User: The target is an LprI family lysozyme inhibitor from Xanthomonas: MDLATTAQSNACWTKEVAQSQAHLNDYLQAARTRALTDFGLSADAFDAAQAAWRTYSERQCGNVRVLWGTASVALAKAASCRVDLNDQRSHDLWKSYLTYADRTPSIMPEPALRSGK

The starting antibody Fv is: VH: EVQLVESGGGVVQPGRSLRLSCAASGFTETILESHWVRQAPGKGLEWVAVIGNSGGIIYYADSVKGRFTISRDNSKSTLYLQMNNLRAEDTAVYYCARGGLPLRRRRGGPLYYREYWGQGTLVTVSS VL: QSVLTQPPSVSAAPGQKVTISCSGSSSIIDDYIVSWYQQLPGTAPKLLIYDNSNRPSGIPDRFSGSKSGTSATLGITGLQTGDEADYYCGTYDSKNGRLVFGGGTKLTVL

Structure prediction before any mutation:
Amino acid sequence: MDLATTAQSNACWTKEVAQSQAHLNDYLQAARTRALTDFGLSADAFDAAQAAWRTYSERQCGNVRVLWGTASVALAKAASCRVDLNDQRSHDLWKSYLTYADRTPSIMPEPALRSGK
Amino acid sequence: EVQLVESGGGVVQPGRSLRLSCAASGFTETILESHWVRQAPGKGLEWVAVIGNSGGIIYYADSVKGRFTISRDNSKSTLYLQMNNLRAEDTAVYYCARGGLPLRRRRGGPLYYREYWGQGTLVTVSS
Amino acid sequence: QSVLTQPPSVSAAPGQKVTISCSGSSSIIDDYIVSWYQQLPGTAPKLLIYDNSNRPSGIPDRFSGSKSGTSATLGITGLQTGDEADYYCGTYDSKNGRLVFGGGTKLTVL
Repeated sequence: MDLATTAQSNACWTKEVAQSQAHLNDYLQAARTRALTDFGLSADAFDAAQAAWRTYSERQCGNVRVLWGTASVALAKAASCRVDLNDQRSHDLWKSYLTYADRTPSIMPEPALRSGK
Repeated sequence: EVQLVESGGGVVQPGRSLRLSCAASGFTETILESHWVRQAPGKGLEWVAVIGNSGGIIYYADSVKGRFTISRDNSKSTLYLQMNNLRAEDTAVYYCARGGLPLRRRRGGPLYYREYWGQGTLVTVSS
Repeated sequence: QSVLTQPPSVSAAPGQKVTISCSGSSSIIDDYIVSWYQQLPGTAPKLLIYDNSNRPSGIPDRFSGSKSGTSATLGITGLQTGDEADYYCGTYDSKNGRLVFGGGTKLTVL
């Protein structure tokens, strides 16, 4: 990875945030489907938990941006926070909804945790 | 009703590129994964690639990694396979396939599952 | 070489019963969910059995699936000439995010 300037670093992080969000969206759609069809969870209950997580993640990464203020790396730190929280959420959804208690392989691959920290 | 239609196949020389398309229509349910599967003449089925509905999950067979790119455009309900640096061993009928989760119910009981395949498009790579 | 092994061909007369086996390592067959596909001559594959033994809507009950130990089995009773096709077993390898197919079995109805 060649991150020679702040502008190049920010463009790379924008792409990484978008990719982590798409990754989370795929796991979210699968987890929601399983939760409603197999576990009998209501759509309201599932969606409320995700909305609470989204609110938490926005506030947490907003605080990270404030901590770095006007530093040249502030956007990269906030983006790294976003990627980490998205990846953690994908893994939590996988573990909670997309695995089985027996030896049956999981419904989807175990999400990798990214190294953007 | 539900249709998957592949296009973009043809005869090309080794080292060249092709882009396959798979247009979907008639779907009323959310499809979670889309796949490309190929079958060389007289041979069995070989999985090629998968993409999730939001484009976040992507995997390739080892035989095509670095040469093929799967993508999608949800506004056009279309799946793509960009095939670069084609080789003779890539000669095959290419199918697209779409389906929901391959669920095994925790408690057992009937599970409705649907899987759809296109008719295929032929790619011939020869000099 | 395919991870899932099938006999290359089987045959039987109309009205009879056949079975088609699909073998793999104990960790693959025992742990993984098996599907079966029918491919009639000149056509795309069609899902015949999913989740080891379930039939999609529209598949007649003379097609059955089972799994035991290192082997999965497709059973076809009341054979018809229209059953002459290639049959594939498959599994979703979620650890590697891929579909894995057996080598296929050609069924001839004599």

Where do they meet?

Advisor: Heavy CDRs H1 and H2 sit against a target helix around D26 and Q29, the light chain faces the loop around R103 to M108, and H3 reaches both. Antibody residues are marked heavy or light, unmarked residues are the target's, and numbering is sequential along each chain. All structures and binding effects are computed estimates, untested by experiment.

User: Heavy G56 in H2 makes backbone hydrogen bonds to Q19 and D26, and heavy L103 in H3 rests on I107. How does heavy G56→S with heavy L103→V compare with the parent in predicted affinity?

Advisor: It is expected to fall far short. No reliable pose emerges. Serine may crowd the helix, but the two mutations cannot be separated.

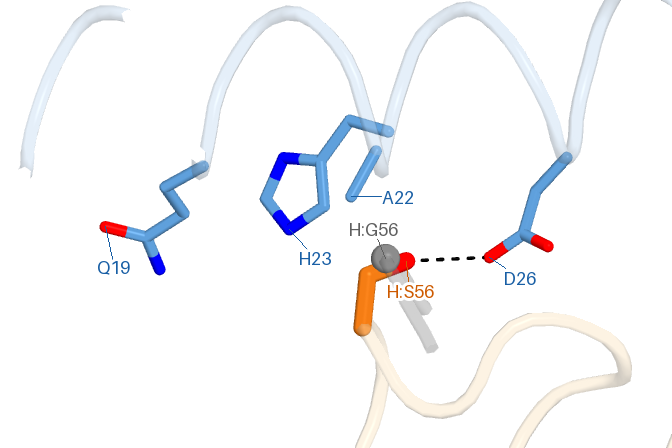
Heavy G56→S near target Q19 and D26, with the old side chain gray, the new orange and target residues blue. Only one of the repeated predictions is pictured each time, with dashes for its possible hydrogen bonds; the text counts only contacts that most of the models share.

User: Heavy N53 in H2 hydrogen-bonds to Q29 and, through its backbone, D26. Which is expected to bind more tightly, heavy N53→D or the parent?

Advisor: The parent, by a wide predicted margin. The variant has no dependable pose, possibly because its new negative charge repels D26.

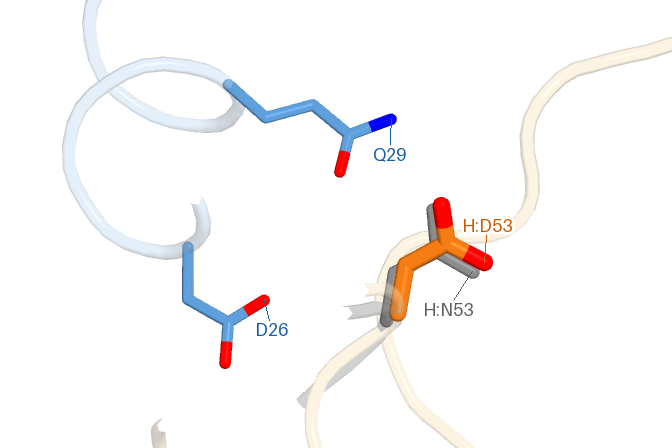
Heavy N53→D beside target D26 and Q29.

User: Light D31 in L1 salt-bridges R103 and touches P105. Is light D31→T, with heavy G56→V at the glycine bonding Q19 and D26, worth synthesizing, judging by predicted affinity?

Advisor: No, it is predicted to bind far worse. The pose is again uncertain. Both replacements of heavy G56 accompany large losses, suggesting little room there, though neither comes alone.

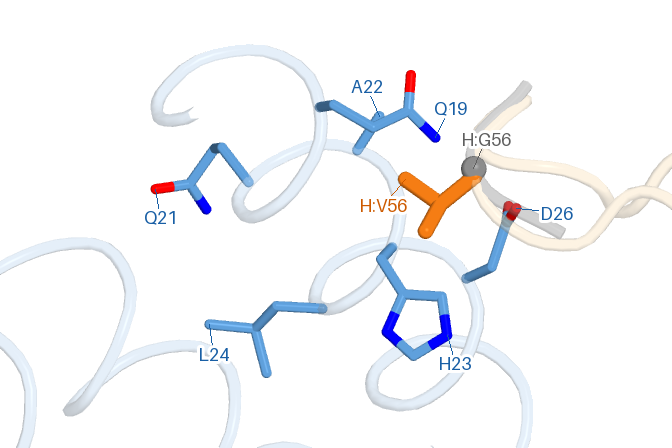
Heavy G56→V laid onto the parent's pose, near target Q19, A22 and D26.

User: Light I29 has no steady contact, while light D31 pairs with R103. Light I29→S with light D31→N: keep or toss?

Advisor: Keep; predicted binding improves, making this the parent. The serine hydrogen-bonds to the R103 backbone and touches P105, while the asparagine lies against R103 and T104. These contacts may outweigh the lost salt bridge, along with heavy R104's lost bonds to D102 and T104.

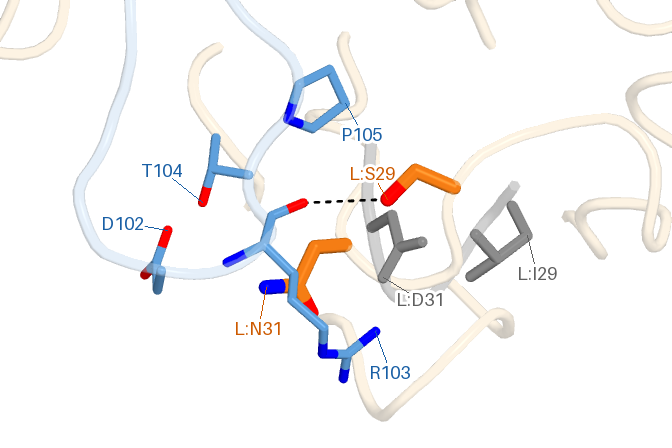
Light I29→S and light D31→N beside target R103, T104 and P105.

User: Heavy T30 in H1 grazes Q29, heavy Y112 in H3 has no steady contact, and light D30 salt-bridges R103. How do heavy T30→F, heavy Y112→N and light D30→G together compare with the parent?

Advisor: They fall far below it in predicted affinity. Phenylalanine settles against Q29, but heavy N53 stops packing there, and neither other new residue engages the target. No single mutation can be blamed.

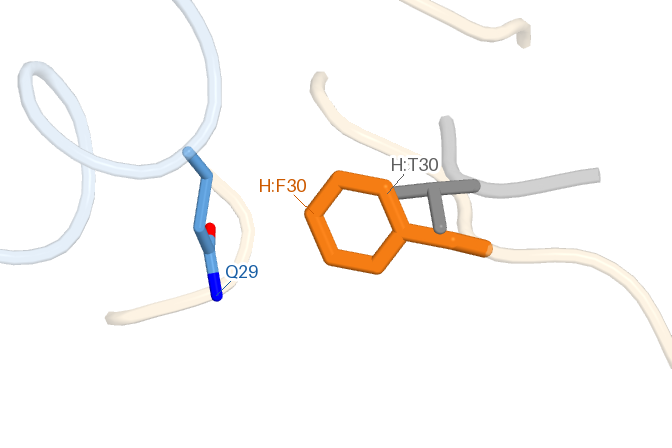
Heavy T30→F beside target Q29.

User: Heavy Y112 and heavy R114 lack steady contacts, and light G97 in L3 brushes P109. Which is modelled to bind more tightly, the parent or heavy Y112→N with heavy R114→L and light G97→A?

Advisor: The parent is strongly favored in the prediction. Alanine meets P109 and heavy S54 gains a bond to D26, but heavy N53 again loses its Q29 packing. Both variants replacing heavy Y112 do badly, so that tyrosine may support the antibody's loops.

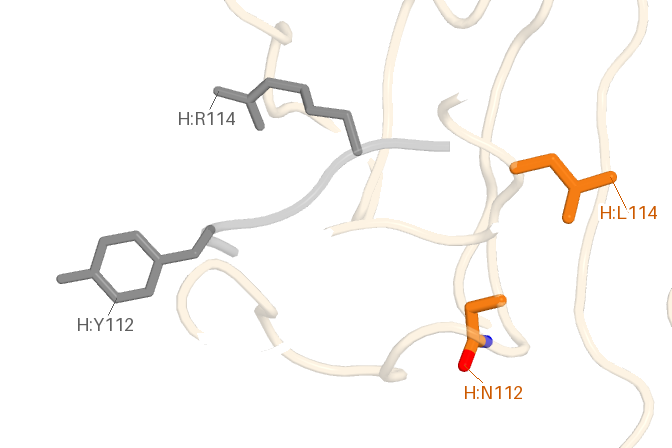
Heavy Y112→N and heavy R114→L, with the parent laid onto the new pose and no target residue nearby.

User: Heavy Y59 touches P109, heavy R106's backbone bonds to D38, and light Y32 skims P105. Is combining heavy Y59→F, heavy R106→H and light Y32→F worthwhile?

Advisor: Probably not; predicted binding is about the same. Both phenylalanines preserve the tyrosines' contacts, suggesting the hydroxyls matter little. The histidine loses the D38 bond.

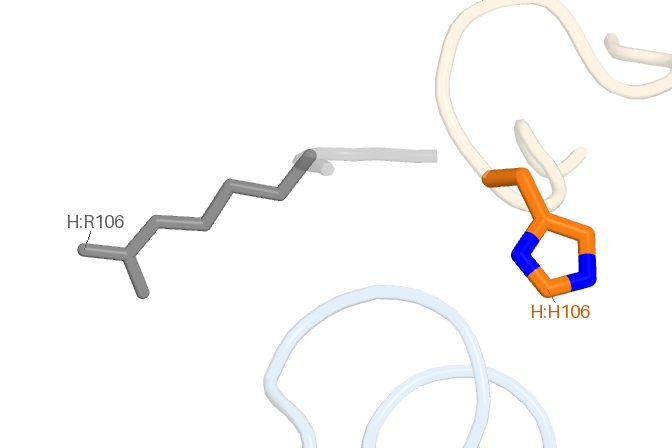
Heavy R106→H, with the parent laid onto the new pose and no target residue nearby.

User: Heavy G52 lightly touches D26, and heavy N53 bonds to D26 and Q29. Heavy G52→A with heavy N53→D: keep or toss?

Advisor: Toss; modelled binding worsens. Alanine contacts D26 and heavy S54 gains a bond there, but aspartate loses the Q29 hydrogen bond. Again, an acid seems poorly suited beside D26.

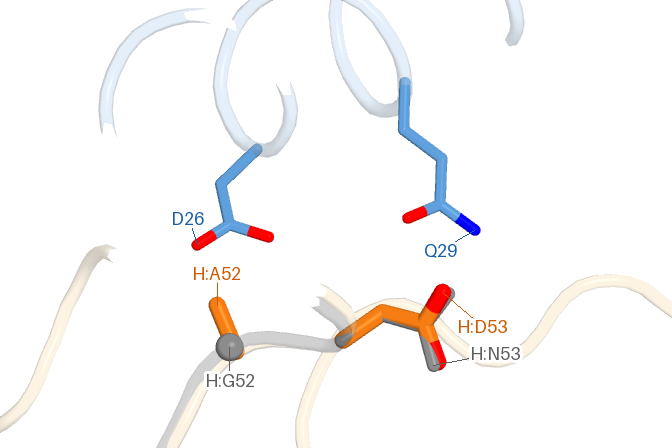
Heavy G52→A and heavy N53→D beside target D26 and Q29.

User: Heavy S54 lies against N25 and makes a backbone bond to D26. How does heavy S54→R compare with the parent?

Advisor: Its expected affinity falls short. Arginine retains both contacts and adds packing against D26, so the contacts don't explain the loss. Confining a long, flexible side chain may be costly.

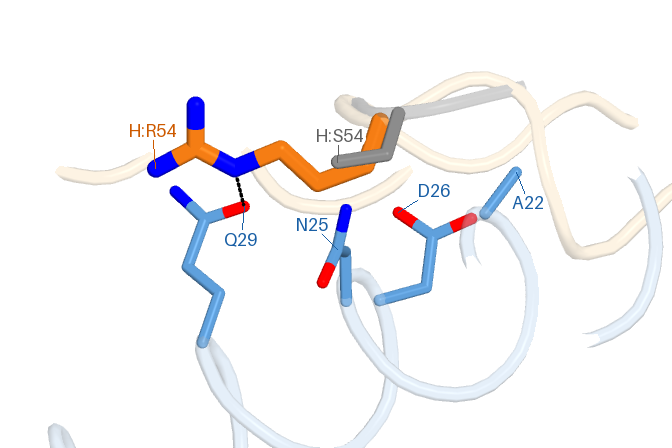
Heavy S54→R near target N25, D26 and Q29.

User: Heavy T30 grazes Q29, heavy E33 has no steady contact, and light G97 brushes P109. Which is expected to bind more tightly, the parent or heavy T30→F with heavy E33→F and light G97→A?

Advisor: The variant is predicted to, and it becomes the parent. Heavy F30 covers Q29, heavy F33 meets M108, and light A97 meets P109. Heavy L32 also shifts from Q29 to M108, while light S29 leaves P105. Burying the target's nonpolar M108 and P109 plausibly helps, though the credit belongs to the combination.

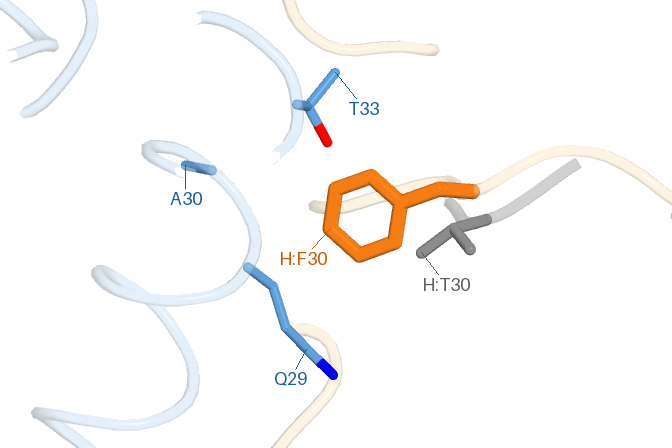
Heavy T30→F beside target Q29, A30 and T33.

User: Heavy G100 in H3 makes no lasting target contact. Is heavy G100→L worth synthesizing?

Advisor: Probably not; computed binding looks unchanged. Leucine finds no contact either, so its bulk apparently adds nothing to the interface.

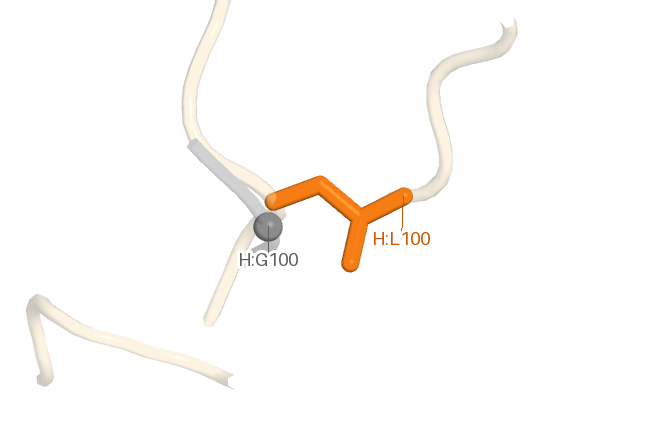
Heavy G100→L, with no target residue close enough to draw.

User: Light Y92 in L3 rests against I107 and hydrogen-bonds to its backbone. Light Y92→L: keep or toss?

Advisor: Toss; predicted binding weakens. Leucine scarcely reaches I107 and loses the bond. Tyrosine probably suits this spot because it offers both a broad ring and a hydroxyl.

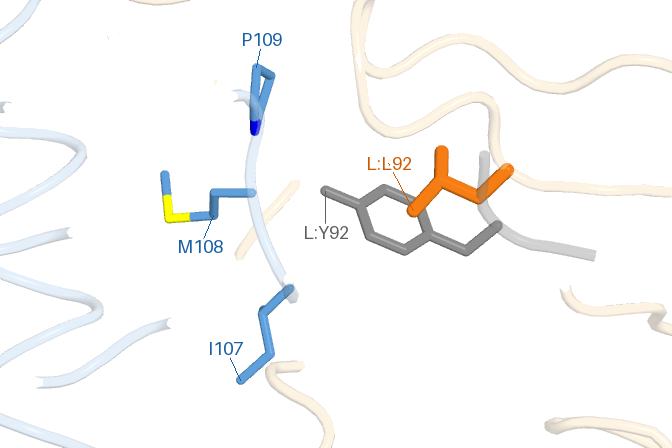
Light Y92→L near target I107, M108 and P109.

User: Light N31 bonds to the R103 backbone, light S94 bonds to the S106 backbone, and light K95 skims P109. How do light N31→E, light S94→Q and light K95→V together compare with the parent?

Advisor: They are predicted to bind much more weakly. Glutamate touches R103 and P105, glutamine touches P105 and S106, and valine has no steady contact. Both backbone bonds disappear, as does light Y92's bond to I107. The longer side chains may disturb a close fit along this loop.

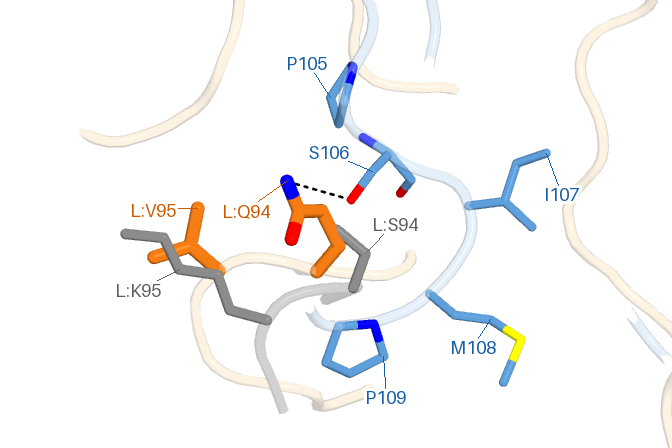
Light S94→Q and light K95→V along target P105 to P109.

User: Light D30 in L1 salt-bridges R103. Which is computed to bind more tightly, light D30→G alone or the parent?

Advisor: The variant, according to the prediction, so it becomes the parent. Glycine makes no steady contact, while light S94 gains packing against P105. That hardly explains the gain; perhaps glycine lets L1 relax. It also suggests this mutation was not the main problem in the earlier variant carrying it.

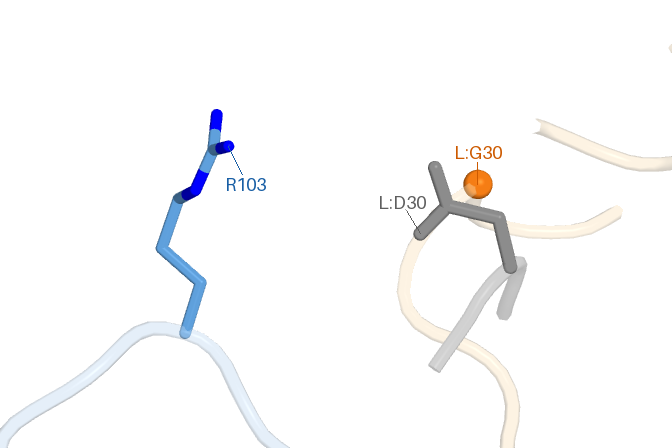
Light D30→G near target R103.

User: Heavy I57 nestles against D26 and Y27, heavy Y59 now just brushes P109, and light Y92 holds I107. Is heavy I57→Y with heavy Y59→L and light Y92→L worth synthesizing?

Advisor: No, binding is expected to be far worse. The new tyrosine keeps a backbone bond to D26 but trades Y27 for P109, and neither leucine engages the target. Heavy R105 also loses its bond to D38, and light I33 leaves T104. Light Y92→L hurts alone, so it probably contributes.

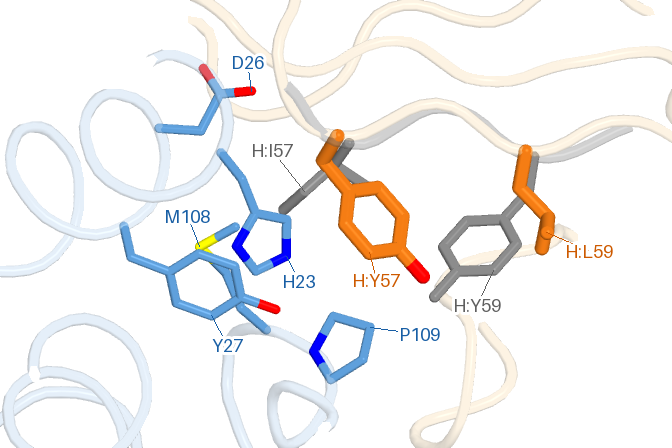
Heavy I57→Y and heavy Y59→L near target D26, Y27 and P109.

User: Which design is best overall?

Advisor: The one carrying heavy T30→F and E33→F with light I29→S, D30→G, D31→N and G97→A. It has a confidently modelled interface and is predicted to bind far better than the start: VH: EVQLVESGGGVVQPGRSLRLSCAASGFTEFILFSHWVRQAPGKGLEWVAVIGNSGGIIYYADSVKGRFTISRDNSKSTLYLQMNNLRAEDTAVYYCARGGLPLRRRRGGPLYYREYWGQGTLVTVSS VL: QSVLTQPPSVSAAPGQKVTISCSGSSSISGNYIVSWYQQLPGTAPKLLIYDNSNRPSGIPDRFSGSKSGTSATLGITGLQTGDEADYYCGTYDSKNARLVFGGGTKLTVL

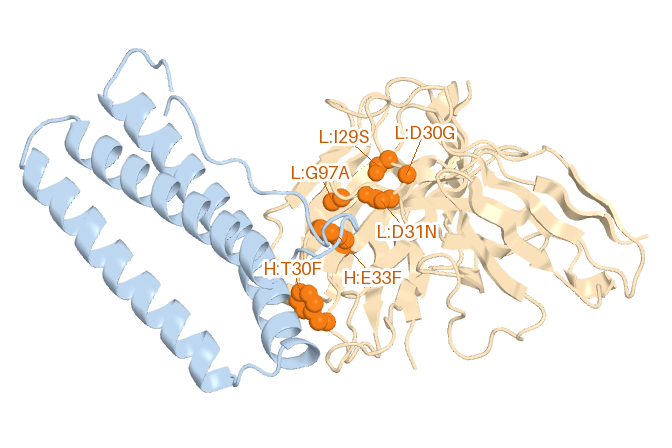
The final complex, with the target pale blue, the antibody pale orange and the changed side chains as orange spheres.

User: What does this target want from a binder?

Advisor: Along the helix, the predictions favor a compact, uncharged H2 tip: heavy N53, S54, G56 and I57 make backbone bonds to D26, and the first two also bond to Q29. They favor nonpolar cover nearby, with heavy F30, L101 and L103 on the helix, heavy L32 and F33 on target M108, and light A97 on target P109. Along the loop, they favor neutral side chains that bond to its backbone, namely light N31 and especially light Y92. Salt bridges to R103 appear dispensable.

They disfavor aspartate at heavy 53, arginine at heavy 54 and leucine at light 92. Less certainly, since these come only in combinations, they also disfavor enlarging heavy G56, replacing heavy Y112, and lengthening light N31 and light S94.